# Sequence changes in a minibinder against an OmpA family protein

The target was an OmpA family protein from Weeksellaceae, possibly a single domain of it. The site comprised an exposed strand edge, a neighbouring helix face and nearby loops.

Target sequence: IKGMNSAKQYLVIGATDTRGSASYNKKLSQRRADAVVKYLVNKGVSTSMLVAEGRGKNDLKYPECDPATKCPEWKNEANRRVYFSEK

Starting 90-residue minibinder: GKIFEITVSDGTVIYSKKEYKKIFKKFKRAVSGDDDEDDDEIDKEFEEFWKSFEEVVSGDDEISDEDFLALFAAYLFFNGYNKTFNLNLN

The predicted pose of the binder on its target:
């Protein structure tokens, strides 16, 4: 599997902007991270290599954007992201 | 350490499979830097991506742009792209 080290674990992290409740965003970001993991497992990545973590609105790239109306939309878009981290 | 990151839209737009194919090909050429890549090969890659994508979203034919972008990030990760991309649907 390209770009992956079989001896390591990877976090798949979903993050949102601050629109909506914390509970809603936690669930939404978790569903996105779970979908990414499911895709990779379907491609043959071992489930033991991947951990899905929805962080909701608790992982802002631009923390000044709470509430989202304080910021131009390009910052709120940047807060809505999926990323991979090597553990 | 973070490996790579892709922005995800707010999920308000639903595109057809044909429209997502156009977006896929645009993004693939942008991330590979290969404007001369064979259309038939990219078409095959899209169909494989789409088959896997449908298995993940479990039968709902309304596929939002946020679902597409999240799974495109998975596609890039699986294929060894390890830098940040800021991709927008236009």
């Amino acid at each position: 599997i390209k770009g992956m080290n079989s001896a390591k674990q990877y976090l798949v992290i979903g993050a949102t902007d601050t629109r909506g409740s914390a509970s809603y965003n936690k669930k939404l970001s978790q569903r996105r991270a779970d979908a990414v993991v499911k895709y990779l497992v379907n491609k043959g990545v071992s489930t033991s290599m991947l951990v899905a973590e929805g962080r909701g609105k608790n992982d802002l790239k631009y923390p000044e954007c709470d509430p989202a109306t304080k910021c131009p939309e390009w910052k709120n878009e940047a807060n809505r992201r999926v990323y991979f981290s090597e553990k | 350490g973070k490996i790579f990151e892709i922005t995800v839209s707010d999920g308000t737009v639903i595109y057809s499979k044909k429209e997502y194919k156009k977006i896929f090909k645009k993004f693939k050429r942008a991330v590979s830097g290969d404007d001369d890549e064979d259309d038939d090969e990219i078409d095959k890659e899209f169909e494989e991506f789409w088959k896997s994508f449908e298995e993940v979203v479990s039968g709902d034919d309304e596929i939002s742009d946020e679902d597409f972008l999240a799974l495109f990030a998975a596609y890039l990760f699986f294929n060894g792209y390890n830098k940040t991309f800021n991709l927008n649907l236009n």

All structures and binding effects described here were predicted, and none was measured. The binder's first strand and flanking loops paired with target R80 to E86, while its second and third helices covered target R32 to K43. Each round changed the baseline, the best binder so far, beginning with the starting design.

1. S9A/V56L/L71R changed loop residue S9, which grazed target R80, and two helix residues: V56 lay against target A35, K38 and Y39, and L71 against A35 and V36. By the model, the variant was far less likely to bind. Placing arginine on a nonpolar patch may have been costly, although its effect was not isolated.

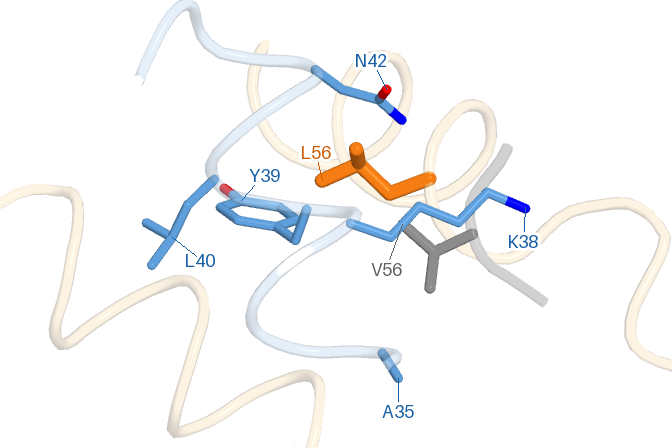
V56L near target A35, K38 and Y39, with the old side chain gray, the new one orange and target residues blue. In every panel, a dashed line is a polar contact in that particular model; the description keeps to bonds found in a majority of the models.

2. In I6A/Y75S/F78L, strand residue I6 had shared a backbone hydrogen bond with target V82. On the third helix, Y75 had touched target Y39, and F78 target I1, L40, K43 and V45. Predicted binding became much less likely. All three side chains shrank, probably removing hydrophobic packing.

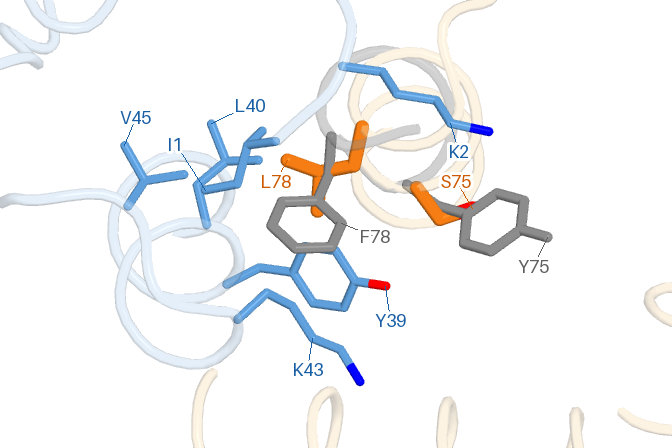
F78L and Y75S beside target I1, Y39, L40, K43 and V45.

3. F4L/V8L/S52N altered strand residue F4, paired with target F84; loop residue V8, backbone-bonded to target R80 and touching R81 and V82; and second-helix S52, against target Y39. The model rated this design far less likely to bind. It could not be placed reliably, and the earlier contacts did not explain why.

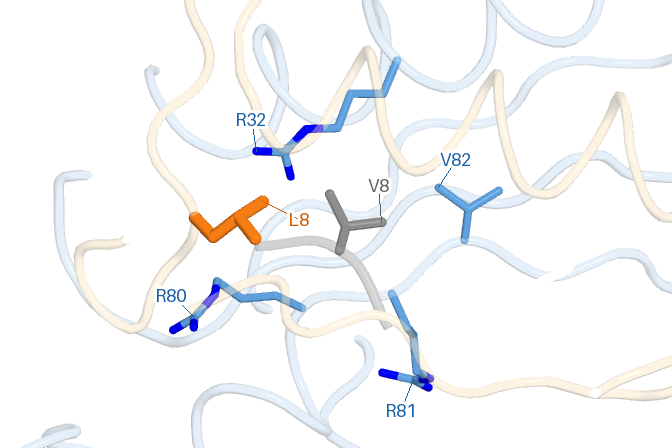
V8L with target R32, R80, R81 and V82.

4. E5M/F49W/F53N replaced strand residue E5, which formed salt bridges with target K61 and R81 and touched Y83. On the second helix, F49 rested on target Y39 and F53 skimmed it. Binding was much less likely in the model, plausibly through lost charge pairing, disturbed aromatic packing or both.

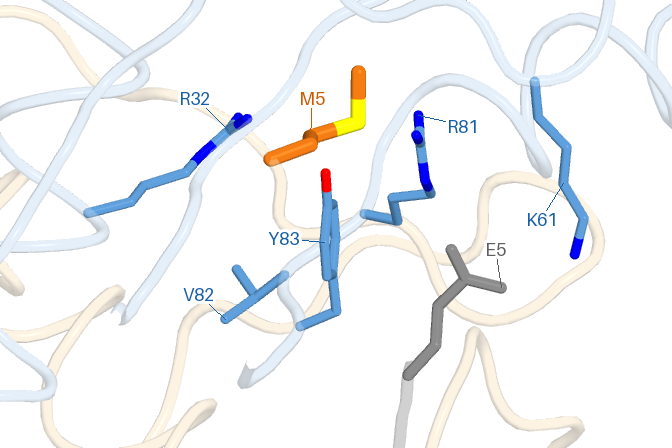
E5M near target K61, R81 and Y83.

5. A70F/F77M/G80D involved the third helix and following loop. F77 sat among target M4, Y10, L40 and F84, while A70 only brushed target V36 and V82, and G80 target K2 and G3. The result was predicted to be far less likely to bind. Methionine may have filled the hydrophobic pocket less well, or the added ring may have caused crowding.

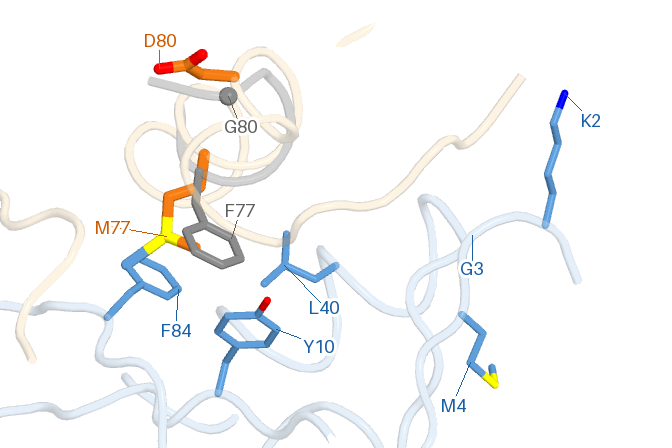
F77M and G80D with target K2, G3, M4, Y10, L40 and F84.

6. F4L/V8L/D10G revisited F4 and V8, along target F84 and R80 to V82, and added loop residue D10, which touched target R80. This design was more likely to bind, by the model, and became the baseline. L4 kept the F84 contacts, L8 gained packing against target R32 and R80, and G10 had little contact with R80. Since round 3 contained both leucines, the difference lay in adding glycine, retaining S52 or both. Glycine may have eased the loop's fit.

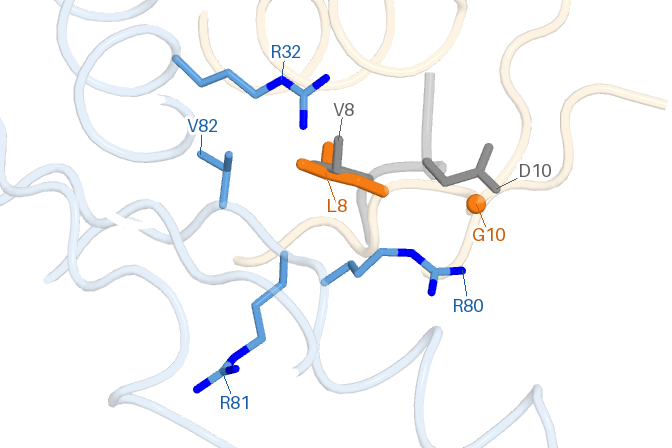
V8L and D10G beside target R32 and R80 to V82.

7. Before I3L/S9P/A70T, strand residue I3 touched target Y10 and F84. S9 was marginally in reach of target E77 and R80, as was A70 of V36 and V82. Modelled binding became more likely, and all three changes were carried forward. L3 additionally reached target S85 and E86, T70 met target R32, and proline may have stiffened the loop. These gains apparently outweighed losing the L8 contact with target V82 and the salt bridges from binder E66 and D67 to target R80 and R32, respectively.

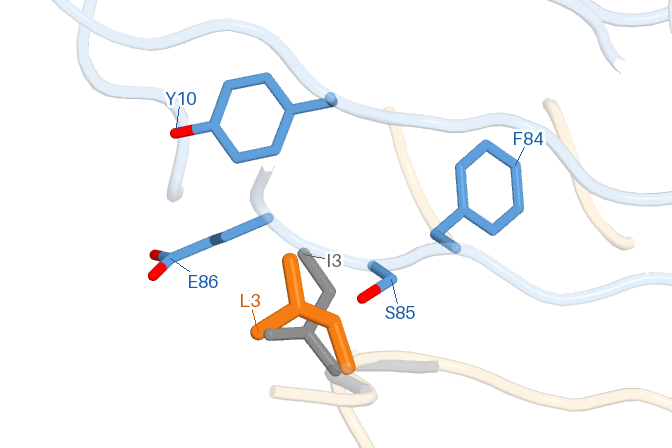
I3L with target Y10, F84, S85 and E86.

8. S52N/F53A/Y75F changed three helix residues around target Y39, which S52 and Y75 contacted and F53 grazed. The model judged the variant more likely to bind, making it the baseline. N52 retained the contact, whereas A53 and F75 made little. Binder L71 shifted from target V36 to Y39, and binder E48 gained a salt bridge with target K43, suggesting that the helices had resettled. S52N, also present in round 3, was thus acceptable in this context.

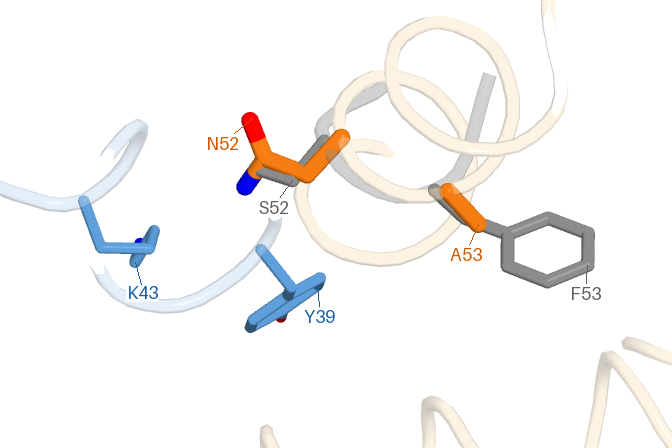
S52N and F53A near target Y39 and K43.

9. E48L/N52L/A74N replaced E48, the partner of target K43; N52, against target Y39; and third-helix A74, tucked against target V36, Y39 and L40. The design was far less likely to bind, by the model. Possible causes were the lost charge pair and a larger, polar residue in a tight nonpolar space.

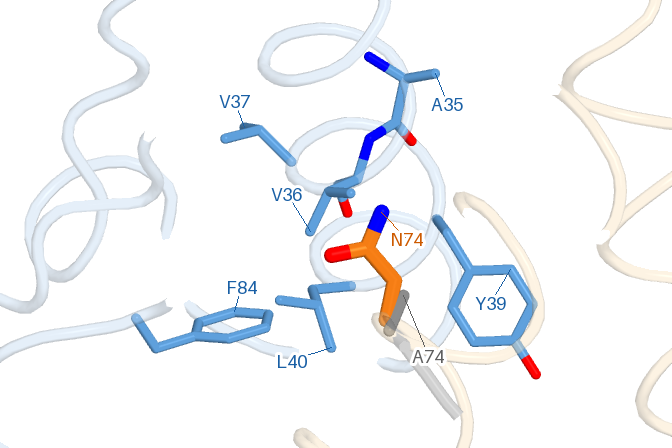
A74N among target V36, Y39 and L40.

10. In I6V/T7S/E66D, I6 had been backbone-bonded to target V82, its strand neighbour T7 had skimmed target E77, A78, R80 and R81, and third-helix E66 had paired with target R32. Predicted binding was about as likely as before, so the baseline stayed. The contacts persisted, presumably because backbone bonding tolerated similar side chains and aspartate preserved the charge.

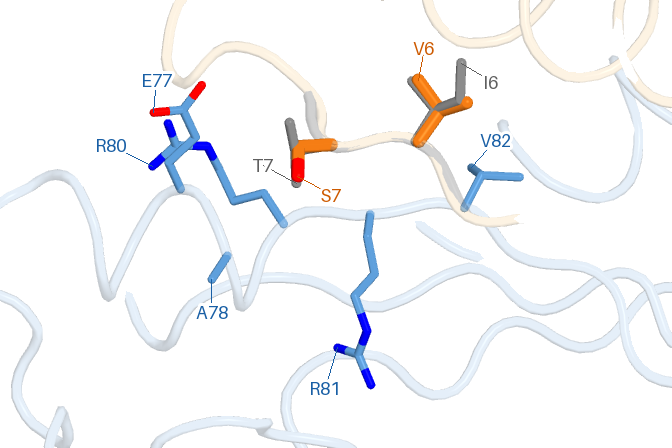
T7S and I6V along target E77, A78 and R80 to V82.

11. K2V/I23L/D40K changed binder loop residue K2, which touched target Y83 near the like-charged K61, and two helix residues without steady target contacts. The model found binding about equally likely, and the changes were not kept. V2 still touched Y83, suggesting that the repulsion it removed had mattered little.

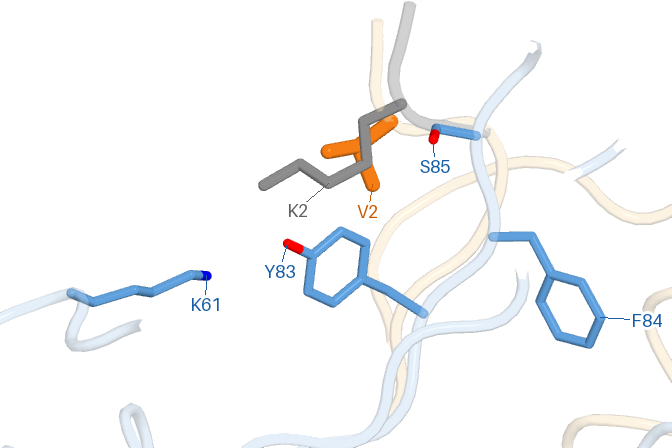
K2V beside target K61 and Y83.

12. E5F/F49W/F75H exchanged E5, bridged to target K61 and R81, along with F49 and F75, which met target Y39 closely and faintly, respectively. The predicted likelihood of binding fell sharply. Phenylalanine could not supply the salt bridges, and tryptophan, as in round 4, may have been too bulky.

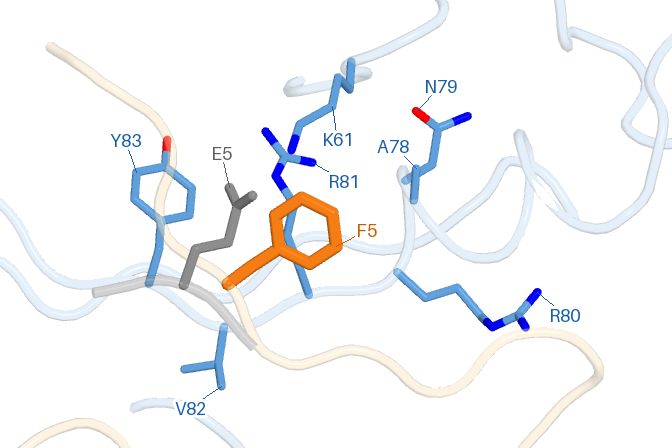
E5F with target K61, R81 and Y83.

13. K2R/E5K/E55D altered binder K2, against target Y83; E5, paired with target K61 and R81; and second-helix E55, which brushed target K38 and N42. By the model, binding was much less likely. Charge reversal beside two positive target residues was the likeliest cause, as the other changes conserved charge.

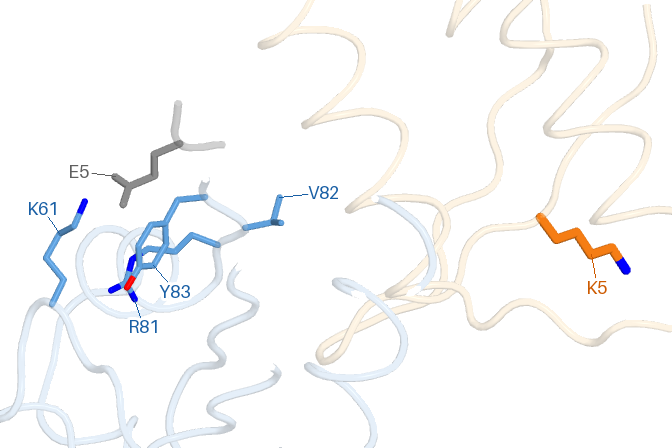
E5K near target K61, R81 and Y83.

14. G10N/E48Q/N52E changed G10, at the fringe of target R80, and the second-helix contacts of E48 with target K43 and N52 with target Y39. This variant was computed to be far less likely to bind. Glutamine lacked the charge for the salt bridge, and losing glycine may have strained the loop.

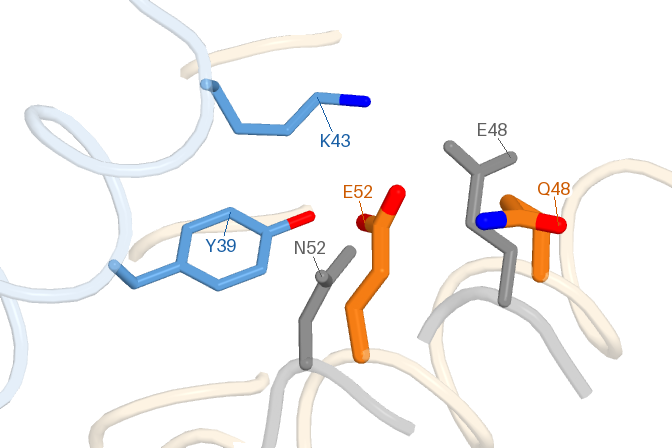
N52E and E48Q beside target Y39 and K43.

15. L3A/V56A/A74K spanned the site: L3 touched target Y10 and F84 to E86, V56 touched A35, K38 and Y39, and A74 touched V36, Y39 and L40. The model made binding far less likely. The two alanines probably left gaps, while lysine would have brought bulk and charge into a confined space.

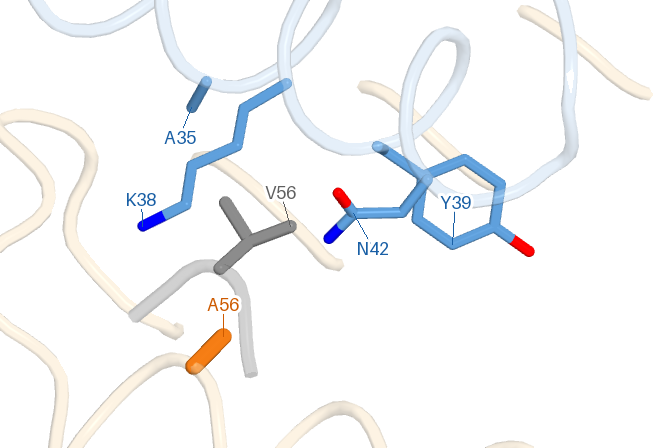
V56A with target A35, K38 and Y39.

16. E5Q/F49Q/E55D replaced E5, the partner of target K61 and R81; F49, resting on target Y39; and E55, loosely beside target K38 and N42. Binding was predicted to be much less likely. Glutamine resembles glutamate in shape, so charge may have mattered, but losing the F49 ring could also explain the result.

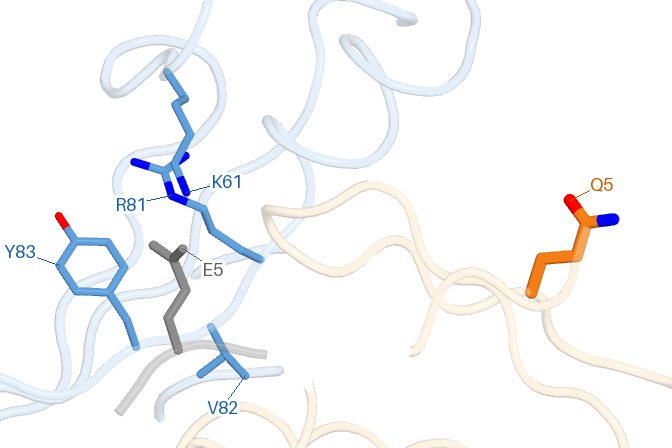
E5Q beside target K61, R81 and Y83.

17. G10A/A73L/F75A changed three residues with only glancing contacts: G10 with target R80 and, on the third helix, A73 with target V82 and F84 and F75 with target Y39. The design was far less likely to bind, by the model. Those contacts did not explain the drop, though crowding by leucine or altered packing within the binder was possible.

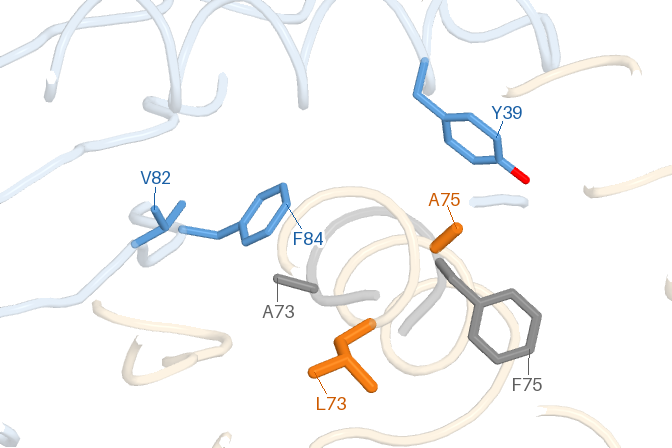
F75A and A73L near target Y39, V82 and F84.

The best design came from round 8 and carried I3L/F4L/V8L/S9P/D10G/S52N/F53A/A70T/Y75F. By the model, it was far more likely to bind than the starting design, and its interface was predicted with confidence.

Final sequence: GKLLEITLPGGTVIYSKKEYKKIFKKFKRAVSGDDDEDDDEIDKEFEEFWKNAEEVVSGDDEISDEDFLTLFAAFLFFNGYNKTFNLNLN

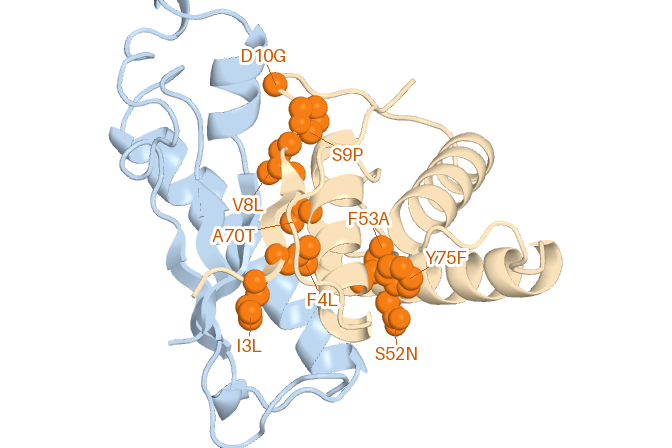
The final complex, with the target pale blue, the binder pale orange and side chains differing from the start as orange spheres.

Because changes came in groups, preferences at single positions remained inferences. Along the target strand, the predictions favored backbone pairing through binder positions 3, 4, 6 and 8, with leucines at 3, 4 and 8 and proline and glycine at 9 and 10. They also favored acidic residues at 5, facing target K61 and R81, and at 48, facing K43. Either acid served at 66, which met target R32 alongside binder T70.

Over the target helix, the predictions favored aromatic F49, polar N52 and aliphatic V56 and L71 around target Y39, a small alanine at 74, and phenylalanines at 77 and 78 against target L40 and its neighbours. They disfavored combinations that removed the negative charge at 5 or 48, put polar or charged residues at 71 or 74, placed large hydrophobic residues at 70 or 73, or gave up the phenylalanines at 49, 77 or 78.